Mutating a nanobody against HycA

The target is the bacterial formate hydrogenlyase regulatory protein HycA: MAVPEIIPIGYEPDYHTDTIGHWEGGQFLGSVVAAFPEGYTHTDDWPAHKRWYAVLHTFDTAGHHLNSRIERTGTDDNHRTAVDAAQERLKQWLDTLPGHRFDDIAIRPFRHEADDVLFGLVIETFEGTEHVELYPNNLGFYEPWDGLYDT

The starting nanobody, numbered sequentially along its chain: QVQLQESGGGLVAAGGSLRLSCAASGNTSRILIMGWYRQAPGKERELVASILRFGRTNYADSVKGRFTISRDNAKNTVYLAMASLKPEDTAVYYCAAEEDTYGGNGGHLGPDSAYWGQGTQVTVSS

Co-folded model of the target and the binder:
């Protein structure tokens, strides 16, 4: 199946896409997410390796990626502290976006690697079928391209 | 509630192959990652392999190159193809699945997974 050039992503205030929308400069996609570094294999001390990030991607009005702000705020060893810090940092970054509002967005695929973690909206192929995945959120978008996703 | 049912275990000679299956049923829409743990007598459970819904995999070092995990999303089923089996692969193999959580689970199947199968015995004779 063909992936469209622009991927709709639906605003869901009570689920995973709760920090997306528009601002005077275009669009934004924010999240508080956990990730393991690329290549990580499971160990008994996994909470020290599960990292928390504040993430804010910005895009122009046509959906082209402009910038990413990404900050590691801790690990799952200090879960509450790490999550609270990421949430606070994302709020601070959103406050720098003039006129921001939460609503549906439509953006183009992009990749941004930082801190040994893949971030971005990436076209993937599984058994001959293309879909789009938001990393490291692990949200999958596919036909009918209505902004809904599976996890 | 999600139920996991393993099948495909058994007795096999060293150097042989087996294919394990794990079918998920129930409210499977919240399942993010599935995979396999194993436990040999007197040992702790260890992760063998895991797979995300759209195919990204992770393997224990001890099985890399010999085992392959795969997933059929239409059937809500995960498979473990085991080749070049060794006596040290003898264990009860458990299917596990992890739910979607705030901020995700980082793309890994943890030992505190939400759902576990009842296990299937794999015995590799020398």
């Amino acid at each position: 199946m063909a992936v469209p050039e622009i991927i709709p992503i639906g605003y869901e205030p009570d689920y995973h896409t709760d920090t997306i929308g528009h601002w005077e400069g275009g669009q934004f996609l924010g999240s508080v997410v956990a990730a393991f570094p690329e290549g990580y294999t499971h160990t008994d001390d996994w909470p020290a390796h599960k990292r928390w990030y504040a993430v804010l991607h910005t895009f122009d009005t046509a959906g082209h990626h402009l910038n990413s702000r990404i900050e590691r705020t801790g690990t799952d060893d200090n879960h509450r502290t790490a999550v609270d810090a990421a949430q606070e940092r994302l709020k601070q970054w959103l406050d720098t976006l003039p006129g921001h509002r939460f609503d549906d967005i439509a953006i183009r695929p992009f990749r941004h690697e930082a801190d040994d973690v893949l971030f971005g909206l990436v076209i993937e192929t599984f058994e001959g079928t293309e879909h789009v995945e938001l990393y490291p959120n692990n949200l999958g978008f596919y036909e009918p391209w209505d902004g809904l996703y599976d996890t | 509630q999600v139920q996991l049912q393993e099948s495909g275990g058994g007795l096999v000679a060293a150097g042989g192959s087996l294919r394990l299956s794990c079918a998920a049923s129930g409210n499977t829409s919240r399942i993010l990652i599935m995979g396999w743990y194993r436990q040999a007598p007197g040992k702790e459970r260890e992760l063998v392999a895991s797979i995300l819904r759209f195919g990204r995999t992770n393997y224990a070092d001890s099985v890399k190159g010999r085992f392959t995990i795969s997933r059929d999303n239409a059937k809500n089923t995960v498979y473990l193809a085991m080749a070049s089996l060794k006596p040290e692969d003898t264990a009860v193999y458990y299917c596990a699945a992890e739910e979607d959580t705030y901020g995700g689970n980082g793309g890994h199947l943890g030992p505190d997974s939400a759902y576990w199968g009842q296990g299937t015995q794999v015995t590799v004779s020398s």

All structures and binding outcomes here are computational predictions, and none comes from an assay.

The first mutant was D100I, in the nanobody's CDR3, where the aspartate hydrogen-bonded to target Y15 and H16 and lay against T151. The model suggested lower affinity than before and could not place the mutant reliably. Isoleucine's side chain cannot hydrogen-bond, which probably explained the loss.

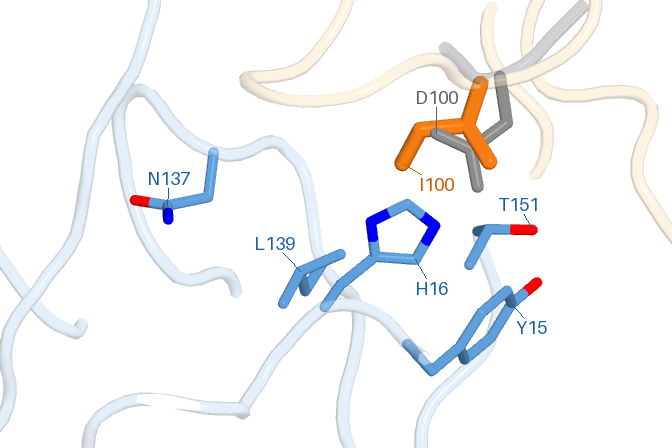
D100I near target Y15, H16 and T151, with the old side chain gray, the new one orange and target residues blue. In every panel, a dashed line is a polar contact in that particular model; the text follows the consensus of the predictions, so the two can differ.

In S29T+N105L, the CDR1 serine had no lasting contact, while the CDR3 asparagine grazed target F36 and K50. Predicted binding strength shrank sharply, and no dependable pose emerged. Such light contacts did not explain the drop, and neither mutation could be singled out.

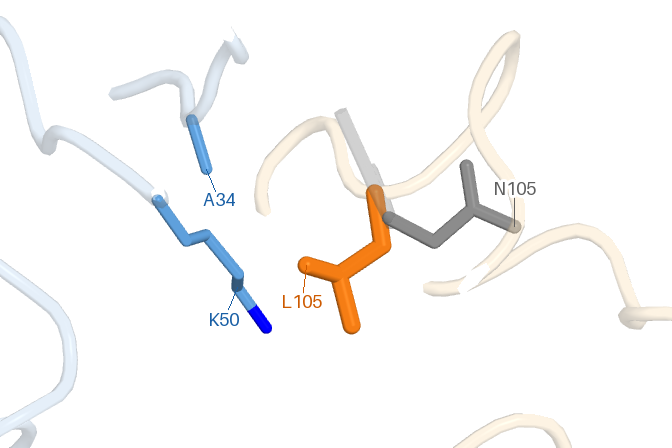
N105L beside target A34 and K50.

G103N changed a CDR3 glycine whose backbone hydrogen-bonded to that of target A34, in a strand. The computed effect on binding was strongly unfavorable, with the pose uncertain. Backbone pairing requires a close approach, perhaps too close for a side chain.

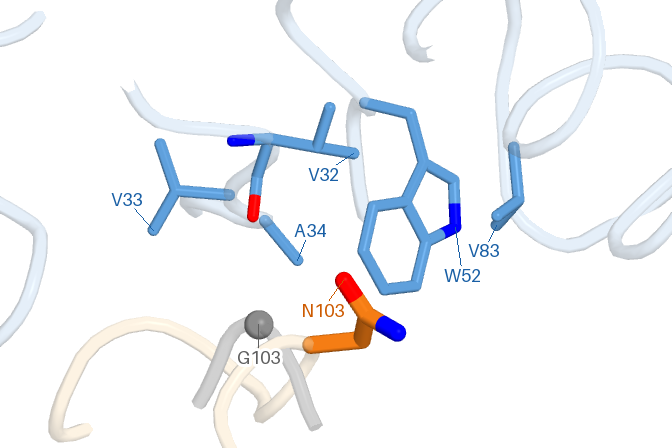
G103N with target V32, V33, A34 and W52.

Y59W+T101S combined a CDR2 tyrosine that had no regular partner with a CDR3 threonine that brushed target H16. Predicted binding beat the starting design's, making this the incumbent. W59 just reached target T41, S101 still brushed H16, and binder R56 gained a salt bridge to target E133. That bridge may have helped, but neither mutation could claim it alone.

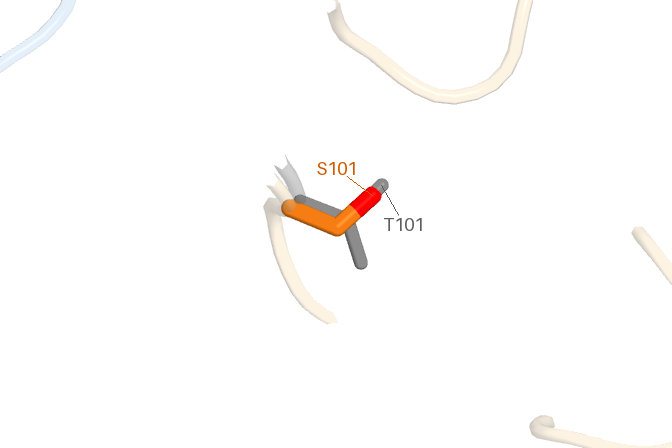
T101S, with no target residue close enough to draw.

D100W+P111R replaced the aspartate at target Y15, H16 and T151, along with a CDR3 proline resting on target H42 and W46. The model put affinity below the incumbent's. W100 lay against H16 and T151 and hydrogen-bonded to the target's N137 backbone, while R111 formed a salt bridge with target D44. However, the hydrogen bonds to Y15 and H16 vanished, as did binder R56's links to target E133 and N138. The new polar contacts apparently did not repay the losses.

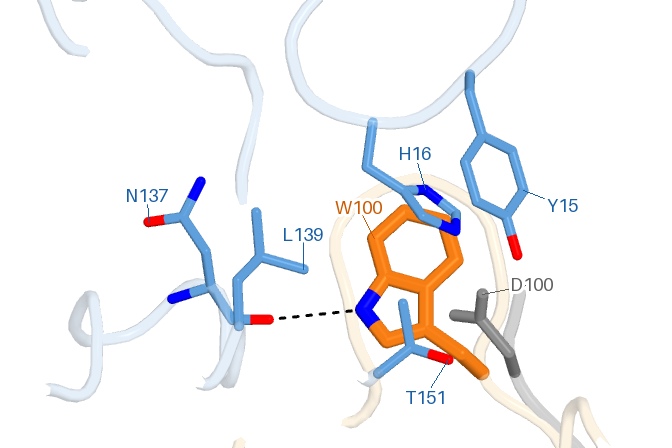
D100W among target Y15, H16, N137 and T151.

H108L altered a CDR3 histidine that leaned on target F36 and Y40. Computed binding strength fell. Leucine kept both neighbors, and binder D112 gained contact with target W46, so the contacts gave no clear reason. A flat, polar ring may suit these aromatics better than a branched hydrocarbon.

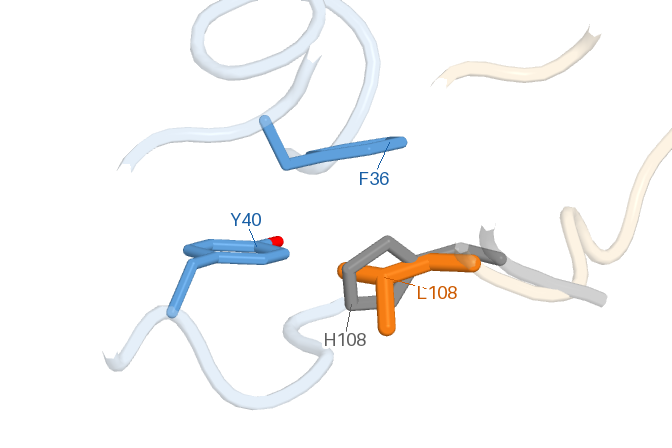
H108L against target F36 and Y40.

Y102I swapped out a CDR3 tyrosine nestled against target V32, W52, V83 and Q87, with a hydrogen bond to Q87. The predicted effect was heavily unfavorable. Isoleucine only skimmed W52, and although binder F54 picked up target F126, the R56 salt bridge was lost. Hydrophobicity alone seemed insufficient without tyrosine's reach and hydroxyl.

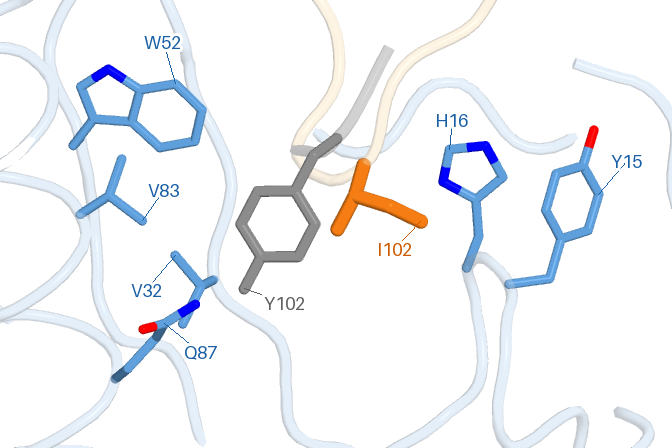
Y102I with target V32, W52, V83 and Q87.

G107T added a side chain to a CDR3 glycine in faint contact with target N138. Modelled binding was far worse than the incumbent's, and the placement was unreliable. The loop may need a backbone shape that branched threonine resists.

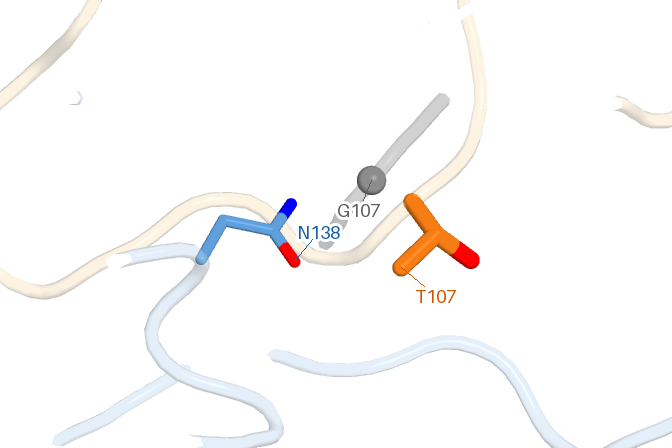
G107T near target N138.

G106L changed the neighboring glycine, which lightly touched target A34, A35, F36 and N138. The model indicated much lower affinity and settled on no trustworthy pose. Leucine probably had too little room between the loop and the target.

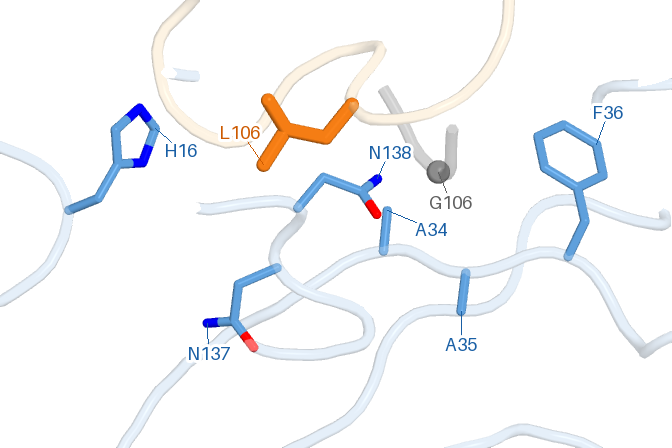
G106L laid onto the incumbent's pose, near target A34, A35, F36 and N138.

N105E returned to the asparagine beside target F36 and K50. Predicted binding weakened greatly, again without a credible pose. Glutamate might have paired with the lysine, but together with the earlier leucine mutant, the result hinted that asparagine helps shape this glycine-rich loop.

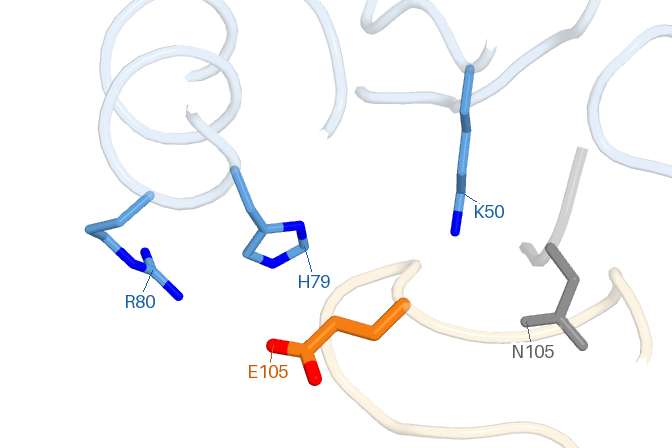
N105E laid onto the incumbent's pose, near target K50, H79 and R80.

R53I+S101K replaced a CDR2 arginine lying against target D150 and the serine next to target H16. The computed effect was very unfavorable, and the complex was poorly defined. Removing a positive charge beside D150 was a plausible cause, though the added lysine could equally have been responsible.

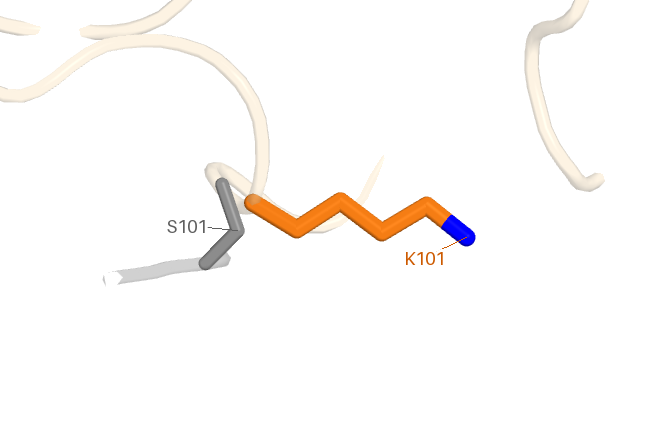
S101K laid onto the incumbent's pose, with no target residue close enough to draw.

H108G removed the side chain that met target F36 and Y40. Predicted binding fell far below the incumbent's, with no convincing placement. Since leucine had cost less, this spot seemed to need bulk, with histidine the best fit tried.

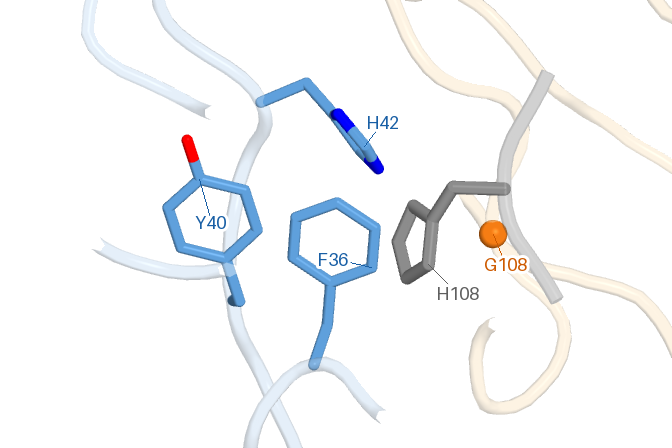
H108G beside target F36, Y40 and H42.

L32Q changed a CDR1 leucine that sat against T151, the target's last residue. The model suggested higher affinity, and the mutant became the incumbent. Glutamine kept that contact, and binder R53 gained a hydrogen bond to the T151 backbone. A polar neighbor may suit this chain end better than a greasy one.

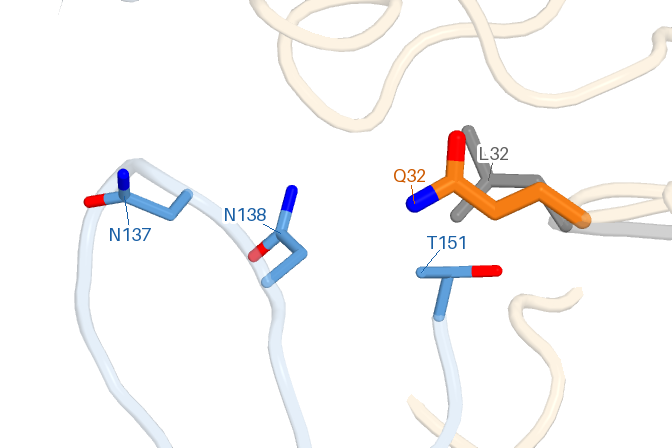
L32Q with target N137, N138 and T151.

F54N replaced a CDR2 phenylalanine spread across target E133, N138, G140 and D150. Computed binding strength dropped steeply, and the pose became doubtful. The ring likely covered the surface around G140 in a way that small, polar asparagine could not.

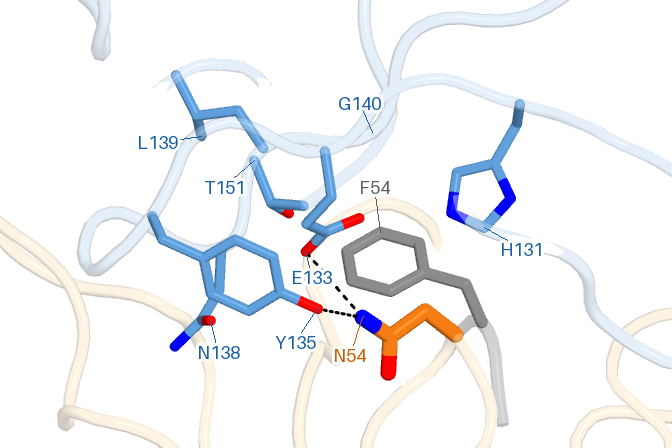
F54N among target H131, E133, N138 and G140.

G110E altered a CDR3 glycine with no consistent target contact. The predicted effect was favorable, and this mutant took over as incumbent. Glutamate lay against target W46 and K50 and formed a salt bridge with the lysine. It apparently filled unused space while supplying a complementary charge.

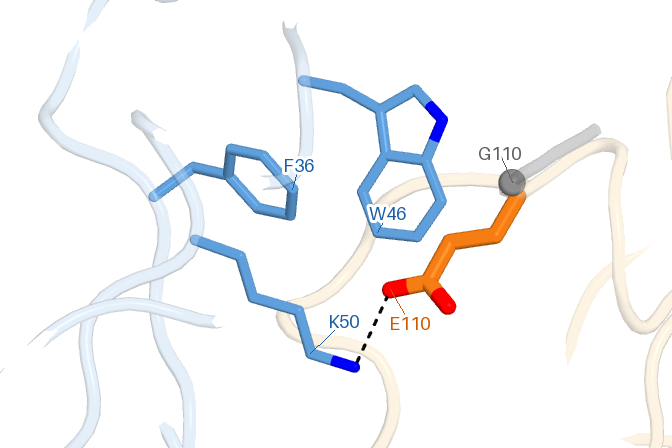
G110E with target F36, W46 and K50.

G103T+E110W changed both that glutamate and the glycine paired with target A34. Modelled binding was much worse than the incumbent's, and no reliable pose was found. Tryptophan could not keep the salt bridge, and threonine may have crowded the backbone pairing, so either could have done the damage.

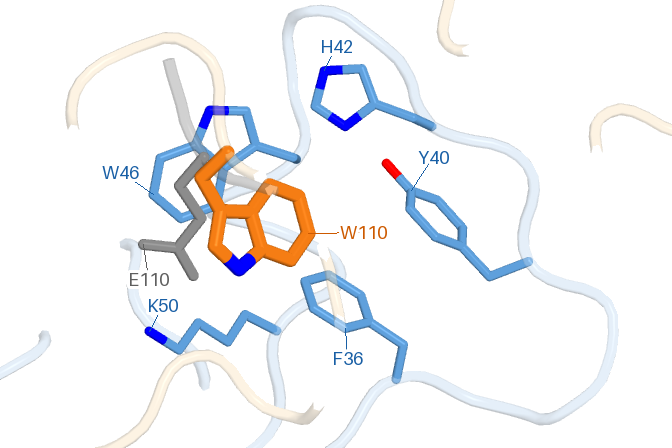
E110W near target F36, H42, W46 and K50.

L52K+P111L replaced a CDR2 leucine touching target N138 and the proline on target W46. The model pointed to far lower affinity. K52 made a salt bridge with target E133, but L111 left W46 and merely grazed target H42. Binder R53 also lost its contact with T151, and R56 its hydrogen bond to N138. Both mutants lacking P111 lost ground, suggesting that the proline mattered, although it was never changed alone.

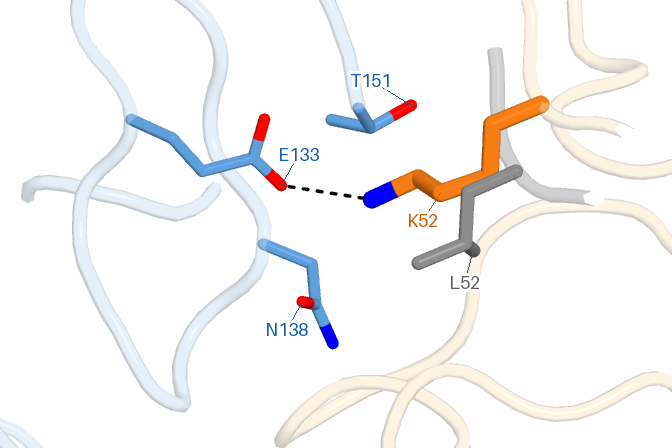
L52K with target E133, N138 and T151.

G103D put an aspartate in place of the glycine bonded to target A34. Predicted binding strength shrank drastically. The backbone bond disappeared, leaving slight contact with target W52 and H79. Binder D61 gained a hydrogen bond to target T41, but Y102 lost target V32 and V83, and the R56 salt bridge broke. A side chain here seemed to dislodge the neighboring tyrosine too.

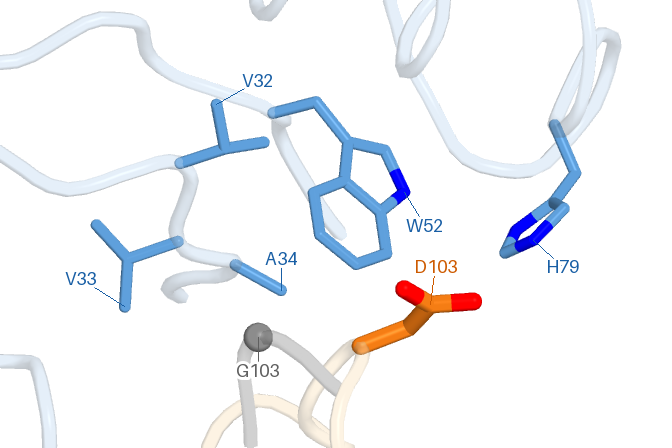
G103D with target V32, A34, W52 and H79.

The best design carried Y59W+T101S, L32Q and G110E. It was predicted to bind far better than the start, with a confidently modelled interface.

Its sequence was: QVQLQESGGGLVAAGGSLRLSCAASGNTSRIQIMGWYRQAPGKERELVASILRFGRTNWADSVKGRFTISRDNAKNTVYLAMASLKPEDTAVYYCAAEEDSYGGNGGHLEPDSAYWGQGTQVTVSS

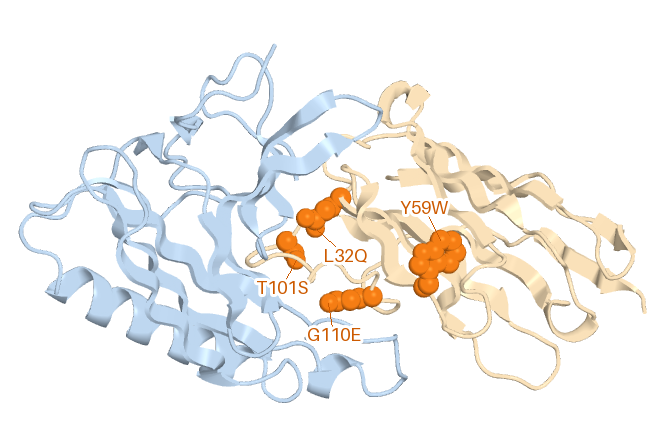
The final complex, with the target pale blue, the binder pale orange and side chains that differ from the start as orange spheres.

For HycA, the predictions favor a CDR3 with glycine at 103 to pair with the target's A34 backbone, and tyrosine at 102 to reach target V32, V83 and Q87. They favor aspartate at 100 for hydrogen bonds to target Y15 and H16, histidine at 108 against target F36 and Y40, and glutamate at 110 opposite target K50, probably with proline at 111 on W46. Outside CDR3, they favor an aromatic ring at 54 over target G140 and a polar glutamine at 32 beside T151. The best model also keeps binder R53 by target D150 and R56 paired with E133.

The predictions argue against adding side chains at binder positions 103, 106 and 107, replacing N105, or shrinking Y102, F54 and H108. New salt bridges accompanied better computed binding only when the established contacts survived.